The target is Mak3, the catalytic subunit of the N-terminal acetyltransferase C complex from Coemansia, or possibly one domain of it: MASTDIFEYRIYEKESDLEPAMALIDQDLSEPYSIYTYRYFVQQWPNLCILAFNKQADKCIGVIICKLEPHKTNANEYFGVNKTVLNRGYIGMVAVDPQYRKQGVGSSLVMQALDAMKKQGADEVLSERC

The starting binder is a nanobody of 122 residues: QVQLQESGGGLVQAGGSLRLSCAAAGRSISDYITGWFRQAPGKEREFVGTMGPGDGSTYYADSVKGRFIISRDNAKNTVYLQMNSLKPEDTAVYYCAAVRYEPRRNIYYIYWGQGTQVTVSS

Predicted complex (target, then binder):
Amino acid sequence: MASTDIFEYRIYEKESDLEPAMALIDQDLSEPYSIYTYRYFVQQWPNLCILAFNKQADKCIGVIICKLEPHKTNANEYFGVNKTVLNRGYIGMVAVDPQYRKQGVGSSLVMQALDAMKKQGADEVLSERC
Amino acid sequence: QVQLQESGGGLVQAGGSLRLSCAAAGRSISDYITGWFRQAPGKEREFVGTMGPGDGSTYYADSVKGRFIISRDNAKNTVYLQMNSLKPEDTAVYYCAAVRYEPRRNIYYIYWGQGTQVTVSS
Repeated sequence: MASTDIFEYRIYEKESDLEPAMALIDQDLSEPYSIYTYRYFVQQWPNLCILAFNKQADKCIGVIICKLEPHKTNANEYFGVNKTVLNRGYIGMVAVDPQYRKQGVGSSLVMQALDAMKKQGADEVLSERC
Repeated sequence: QVQLQESGGGLVQAGGSLRLSCAAAGRSISDYITGWFRQAPGKEREFVGTMGPGDGSTYYADSVKGRFIISRDNAKNTVYLQMNSLKPEDTAVYYCAAVRYEPRRNIYYIYWGQGTQVTVSS
């Protein structure tokens, strides 16, 4: 029998999702982010915050946290009062449980988050300096 | 910068197989996170699977796991999607995607192919 990685991905849905996400991200940091930093992302862009689970263990083993914000540009100044607005996506945080690295979880989180941001109109995606 | 071109789509009977190719030009595809997505008429684009850069760890959506296989031929600068045991529900336009994070510019570069149609008849 070869039971392999049974991973499931879903977006952030509720405050209790935040605890496992924070645990994954904070373990890789010398100084953890405040709860208010996490809430800033997940309350405004819950559908851009994706969790990965090991289904058998019911354990969160990966997370990506993103935002999508308008960015003003000078492209259409000859129309007067309105400027062209571009949408910029930001990947703020990404973490994968060390026991599950090199199994495609990180790549899958990035790929799915970028797809979600592009579906919502992102023109470009950057890393947030968190 | 990379340019992606899918090929290999077509009409196939349920239970059949098809191999899609995603040929890359401009840069080595092994430097990118690559992936496959699909979109059926009237539905949202759906993740199919991904392959990481370098040695290429893979992950697949549950709906295709065990039936679809992503592979890469670095010499041909091409990523493949082998689709086996095809079902009518697999009918969709299939897109390949490539992603690279560039630390010096702090930007994720995202490239999409134009898509290739796969139709699975019952």

Numbering is sequential along each chain, with no antibody scheme. All structures and binding outcomes here come from computational prediction, not measurement.

The site centres on a target helix, whose V110, M111 and L114 form a hydrophobic patch covered by binder I33, F37, A97, V99 and Y108. On one side, the binder's CDR3 loop pairs with the target strand from V125 to S127. On the other, CDR2 meets the target's K102 loop and its F7 and Y9. Binder framework residues R45 and D62 form salt bridges with target D115 and K55, respectively. The starting design serves as the current lead until a mutant beats it.

What is the predicted binding consequence of A97V?

Result: None. Binder A97, at the base of CDR3, rests against target M111, and valine does the same. Elsewhere, binder K65 loses its hydrogen bond to the backbone of target D5. The extra methyl groups seem tolerated but unrewarded, so alanine stays.

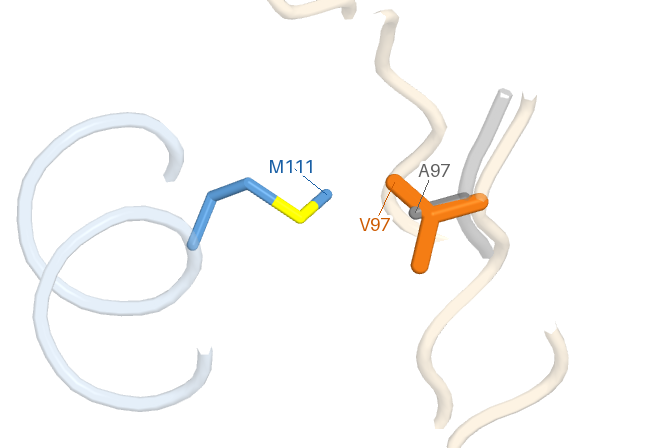
A97V beside target M111, with the old side chain gray, the new one orange and target residues blue. Dashes in these pictures mark polar contacts in a single prediction; a bond that most other predictions lack is treated as absent in the text.

Is S57Q bad news for predicted binding?

Result: Yes, it is bad news. Binder S57, in CDR2, hydrogen-bonds to the backbone of target K102 and touches Q103. Glutamine touches both but gives up that bond, perhaps because it is too long to sit comfortably here. Binder K65 and A97 also lose their contacts with target D5 and M111. Serine stays.

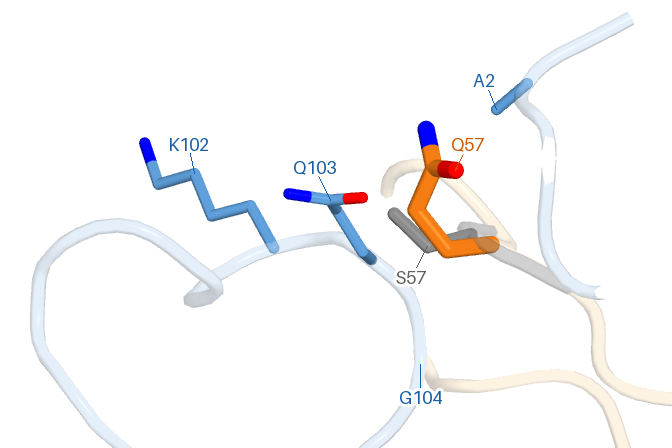
S57Q with target A2, K102, Q103 and G104.

True or false: the I110L mutant is predicted to outperform the current lead in binding the target.

Result: True, it is expected to outperform it. In the binder's CDR3, I110 lies against target K118. Leucine keeps that contact and also reaches target L114. The two side chains are the same size, so moving the branch point outward probably improves the fit to the hydrophobic patch. This mutant becomes the current lead.

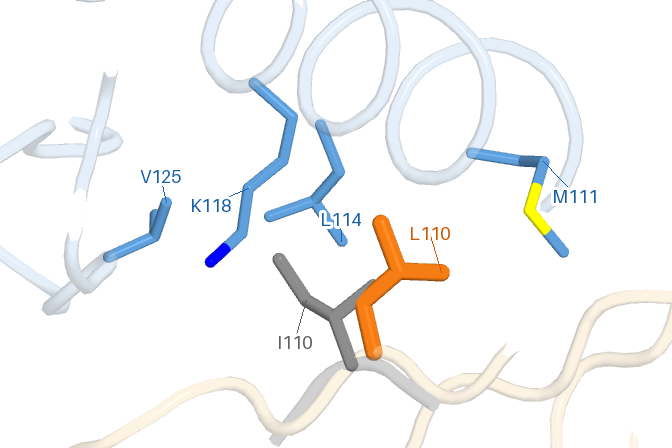
I110L with target M111, L114, K118 and V125.

How does predicted affinity change with V99L?

Result: Predicted affinity falls sharply. Binder V99, in CDR3, nestles against target M111 and L114. The mutant cannot be placed reliably on the target, so its contacts are unknown. A plausible reading is that valine already fills this space and a longer side chain crowds the helix. The edit is dropped.

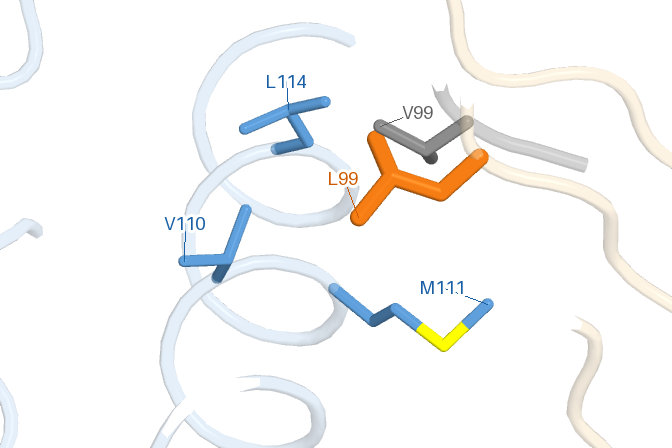
V99L with target V110, M111 and L114.

What verdict describes the predicted effect of S57R on binding?

Result: Decline, and a large one. Arginine retains serine's hydrogen bond to the target K102 backbone and its contact with Q103, and adds packing against K102. Binder K65 gains a salt bridge with target D5, while binder Y59 loses touch with target G104. These contacts do not explain so large a drop, though a long, positive side chain may be unwelcome beside a lysine. Serine stays.

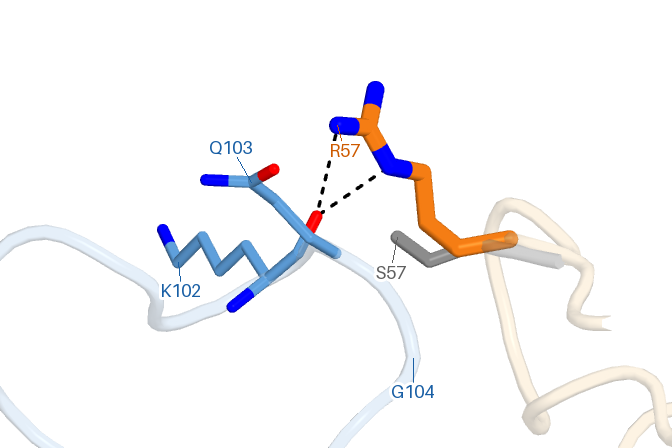
S57R with target K102, Q103 and G104.

Does T50Y spell bad news for modelled binding?

Result: Yes, very bad news. In the current lead, T50 of CDR2 sits against target S108 and M111. With tyrosine, no dependable binding arrangement emerges. The ring is probably too large for a position so close to the helix, and the edit is dropped.

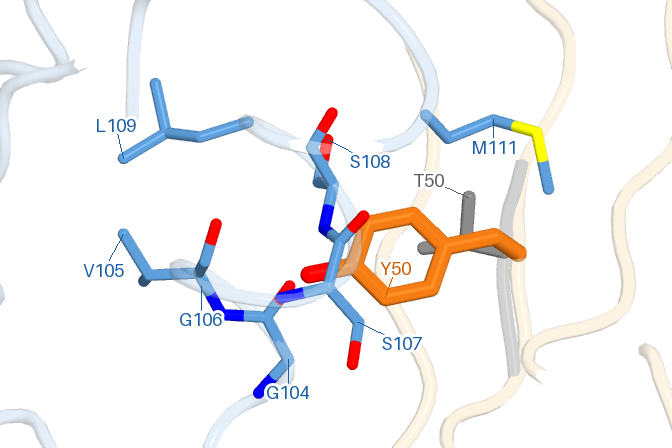
T50Y laid onto the earlier design's pose, with target G104 through L109 and M111.

True or false: the Y108W mutant is expected to bind better than the current lead.

Result: True, it is predicted to bind better. Binder Y108, in CDR3, lies among target I91, V110, L114, V125, L126 and S127, its backbone hydrogen-bonded to that of V125. Tryptophan preserves the backbone pairing and hydrophobic contacts, and turns the S127 contact into a hydrogen bond. Its larger ring likely fills the pocket between helix and strands more fully. The current lead is now I110L+Y108W.

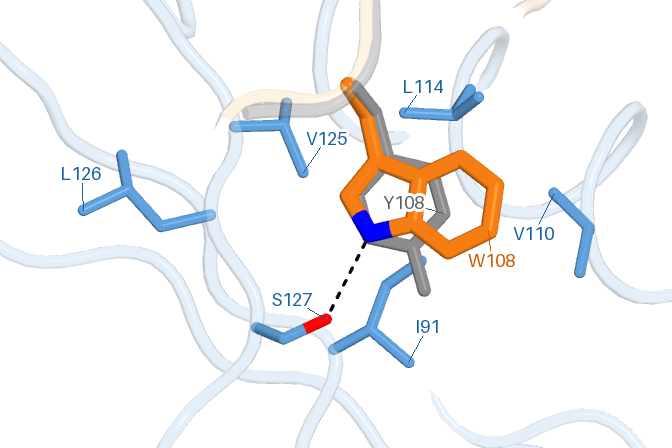
Y108W with target I91, V110, L114, V125, L126 and S127.

What happens to predicted affinity with A97L?

Result: Predicted affinity falls. Leucine touches target M111 as alanine does, but binder T50 loses its own contact with that methionine. Since valine is tolerated here, the space seems to allow a little extra bulk, while leucine may disturb the neighbouring packing. Alanine stays.

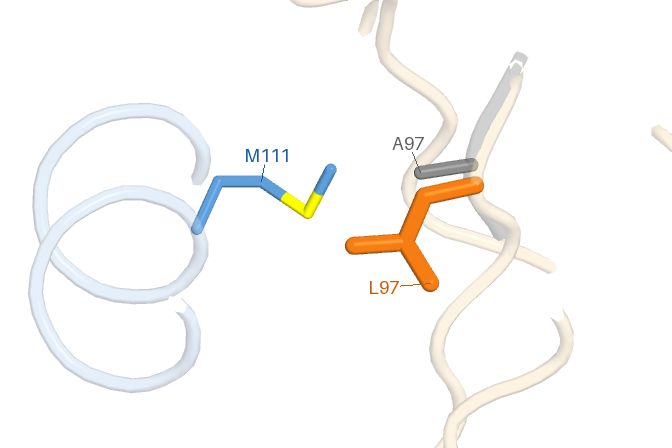
A97L beside target M111.

What does G35N do to computed binding?

Result: Decline, and a steep one. Binder G35, in CDR1, only grazes target M111, and the asparagine mutant has no trustworthy placement. Glycine's lack of a side chain may be what leaves room for the methionine, whereas an amide would add bulk and polarity to a hydrophobic spot. Glycine stays.

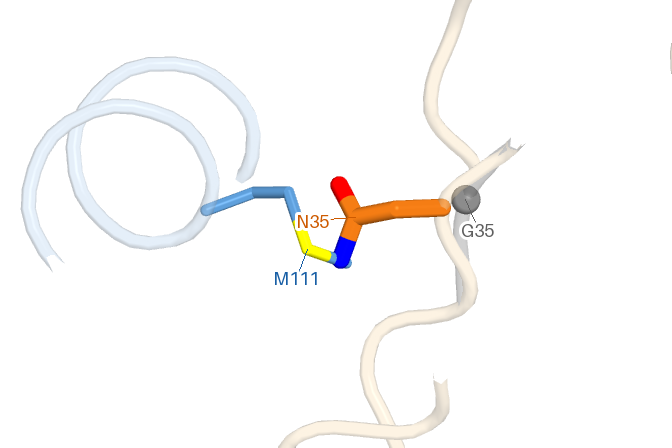
G35N laid onto the earlier design's pose, beside target M111.

Is Y101I bad news for the binder's expected affinity?

Result: Yes, very bad news. Binder Y101, in CDR3, leans on target S127, which isoleucine hardly reaches. Binder N106 gains a backbone-to-backbone hydrogen bond with target S127, and binder I107 gains contact with target L126, so the contacts explain the large loss poorly. The aromatic ring may help shape the loop, and it is retained.

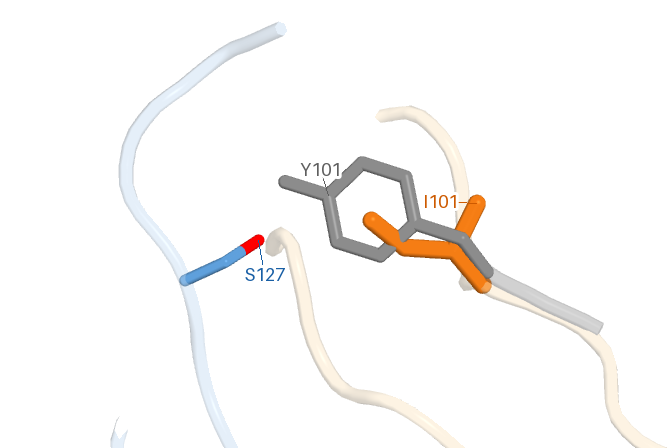
Y101I beside target S127.

True or false: the D55N mutant beats the current lead in predicted binding.

Result: False, the two roughly tie. Binder D55, in CDR2, only brushes target K102, and asparagine makes no consistent contact. Removing a negative charge near that lysine costs nothing evident, suggesting that the pair contributes little. The edit is not kept.

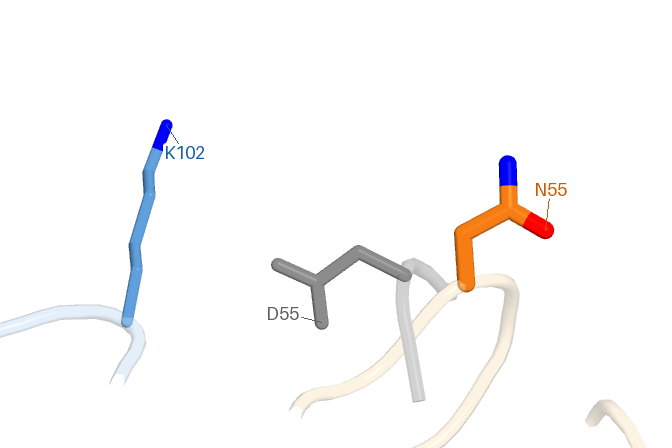
D55N near target K102.

What change in predicted affinity follows from N106V?

Result: Predicted affinity falls. The side chain of binder N106, in CDR3, hydrogen-bonds to the backbone of target S127. Valine still touches S127 but can bond only through its own backbone. A salt bridge from binder D62 to target K55 and a contact from binder I107 to target L126 appear without rescuing the mutant. The amide therefore seems useful, and asparagine stays.

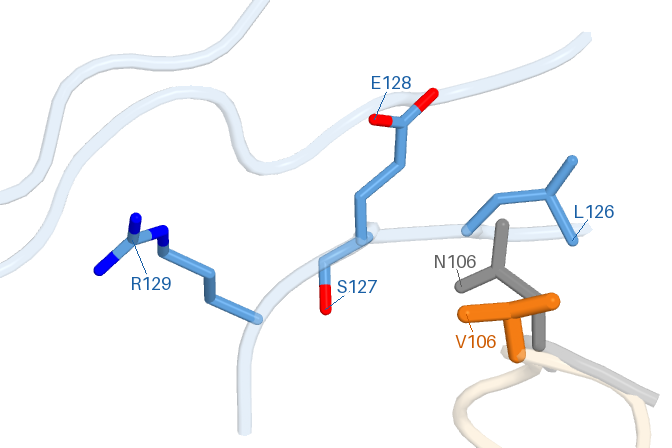
N106V with target L126, S127, E128 and R129.

Which verdict sums up the predicted binding consequence of T58L?

Result: None. Threonine and leucine at this CDR2 position both merely skim target Q103 and G104, so the side chain probably matters little. Binder T50 gains a hydrogen bond to target S108, and binder S57 gains packing against target K102, without evident benefit. The current lead stands.

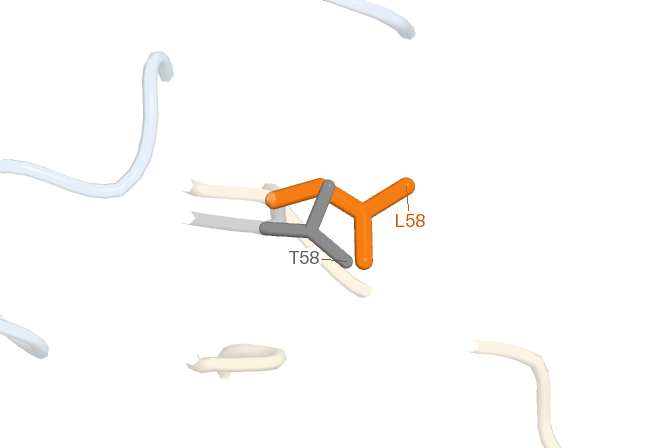
T58L, with no target residue close enough to be drawn.

Would Y59T be bad news for predicted binding?

Result: No, it is good news. Binder Y59, in CDR2, lies across target F7, Y9, G104 and S108. Threonine keeps the G104 contact and trades the remaining packing for a hydrogen bond to Y9. Binder F47 now reaches target Y9, and binder D62 forms a salt bridge with target K55. The smaller residue may let the framework settle closer. The edit joins the current lead.

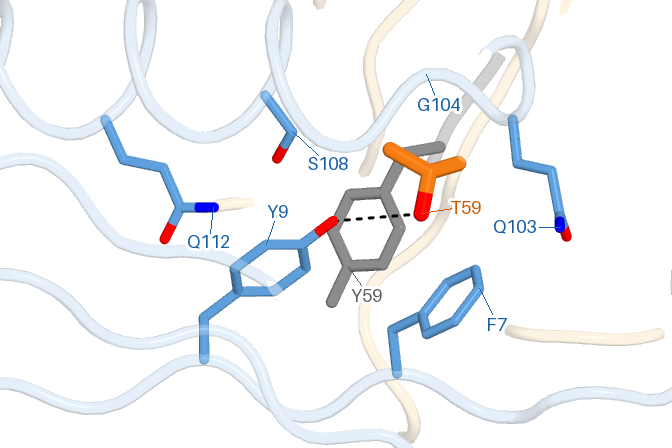
Y59T with target F7, Y9, Q103, G104, S108 and Q112.

True or false: the S57N mutant is modelled to bind better than the current lead.

Result: False, the two are about level. Asparagine keeps serine's hydrogen bond to the target K102 backbone and its Q103 contact, while also resting against K102. Taken with glutamine and arginine, this suggests that the position suits short polar side chains. Serine stays.

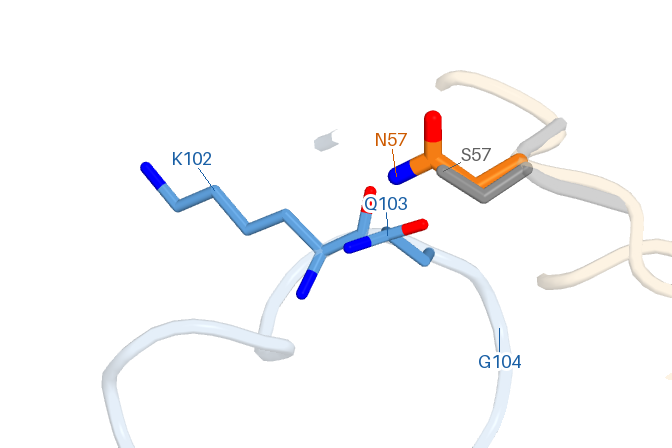
S57N with target K102, Q103 and G104.

The best design overall is Y59T+Y108W+I110L, predicted to bind far better than the start, with a confidently modelled interface: QVQLQESGGGLVQAGGSLRLSCAAAGRSISDYITGWFRQAPGKEREFVGTMGPGDGSTTYADSVKGRFIISRDNAKNTVYLQMNSLKPEDTAVYYCAAVRYEPRRNIWYLYWGQGTQVTVSS

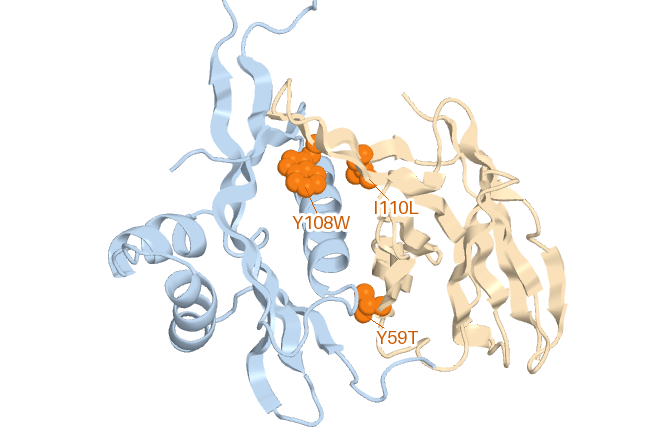
The final complex, with the target pale blue, the binder pale orange and side chains that differ from the start as orange spheres.

The predictions favor a binder that fits closely around target V110, M111 and L114. Binder I33, F37, T50, A97 and V99 cover this patch, with G35 apparently leaving room for it. The better choices here are compact: glycine at 35, threonine at 50, alanine or valine at 97, and valine at 99. A large aromatic suits binder position 108, where tryptophan spans helix and strand, and leucine at 110 extends the hydrophobic contact.

Around that core, the predictions favor tyrosine at binder 101 and asparagine at 106 beside target S127, a short hydrogen-bonding residue at 57 for the target K102 backbone, and threonine at 59 for target Y9. Binder R45 and D62 supply salt bridges, though no edit tests them. The changes to avoid are bulky side chains crowding target M111, long or positive ones at binder 57, and aliphatic replacements at binder 101 and 106.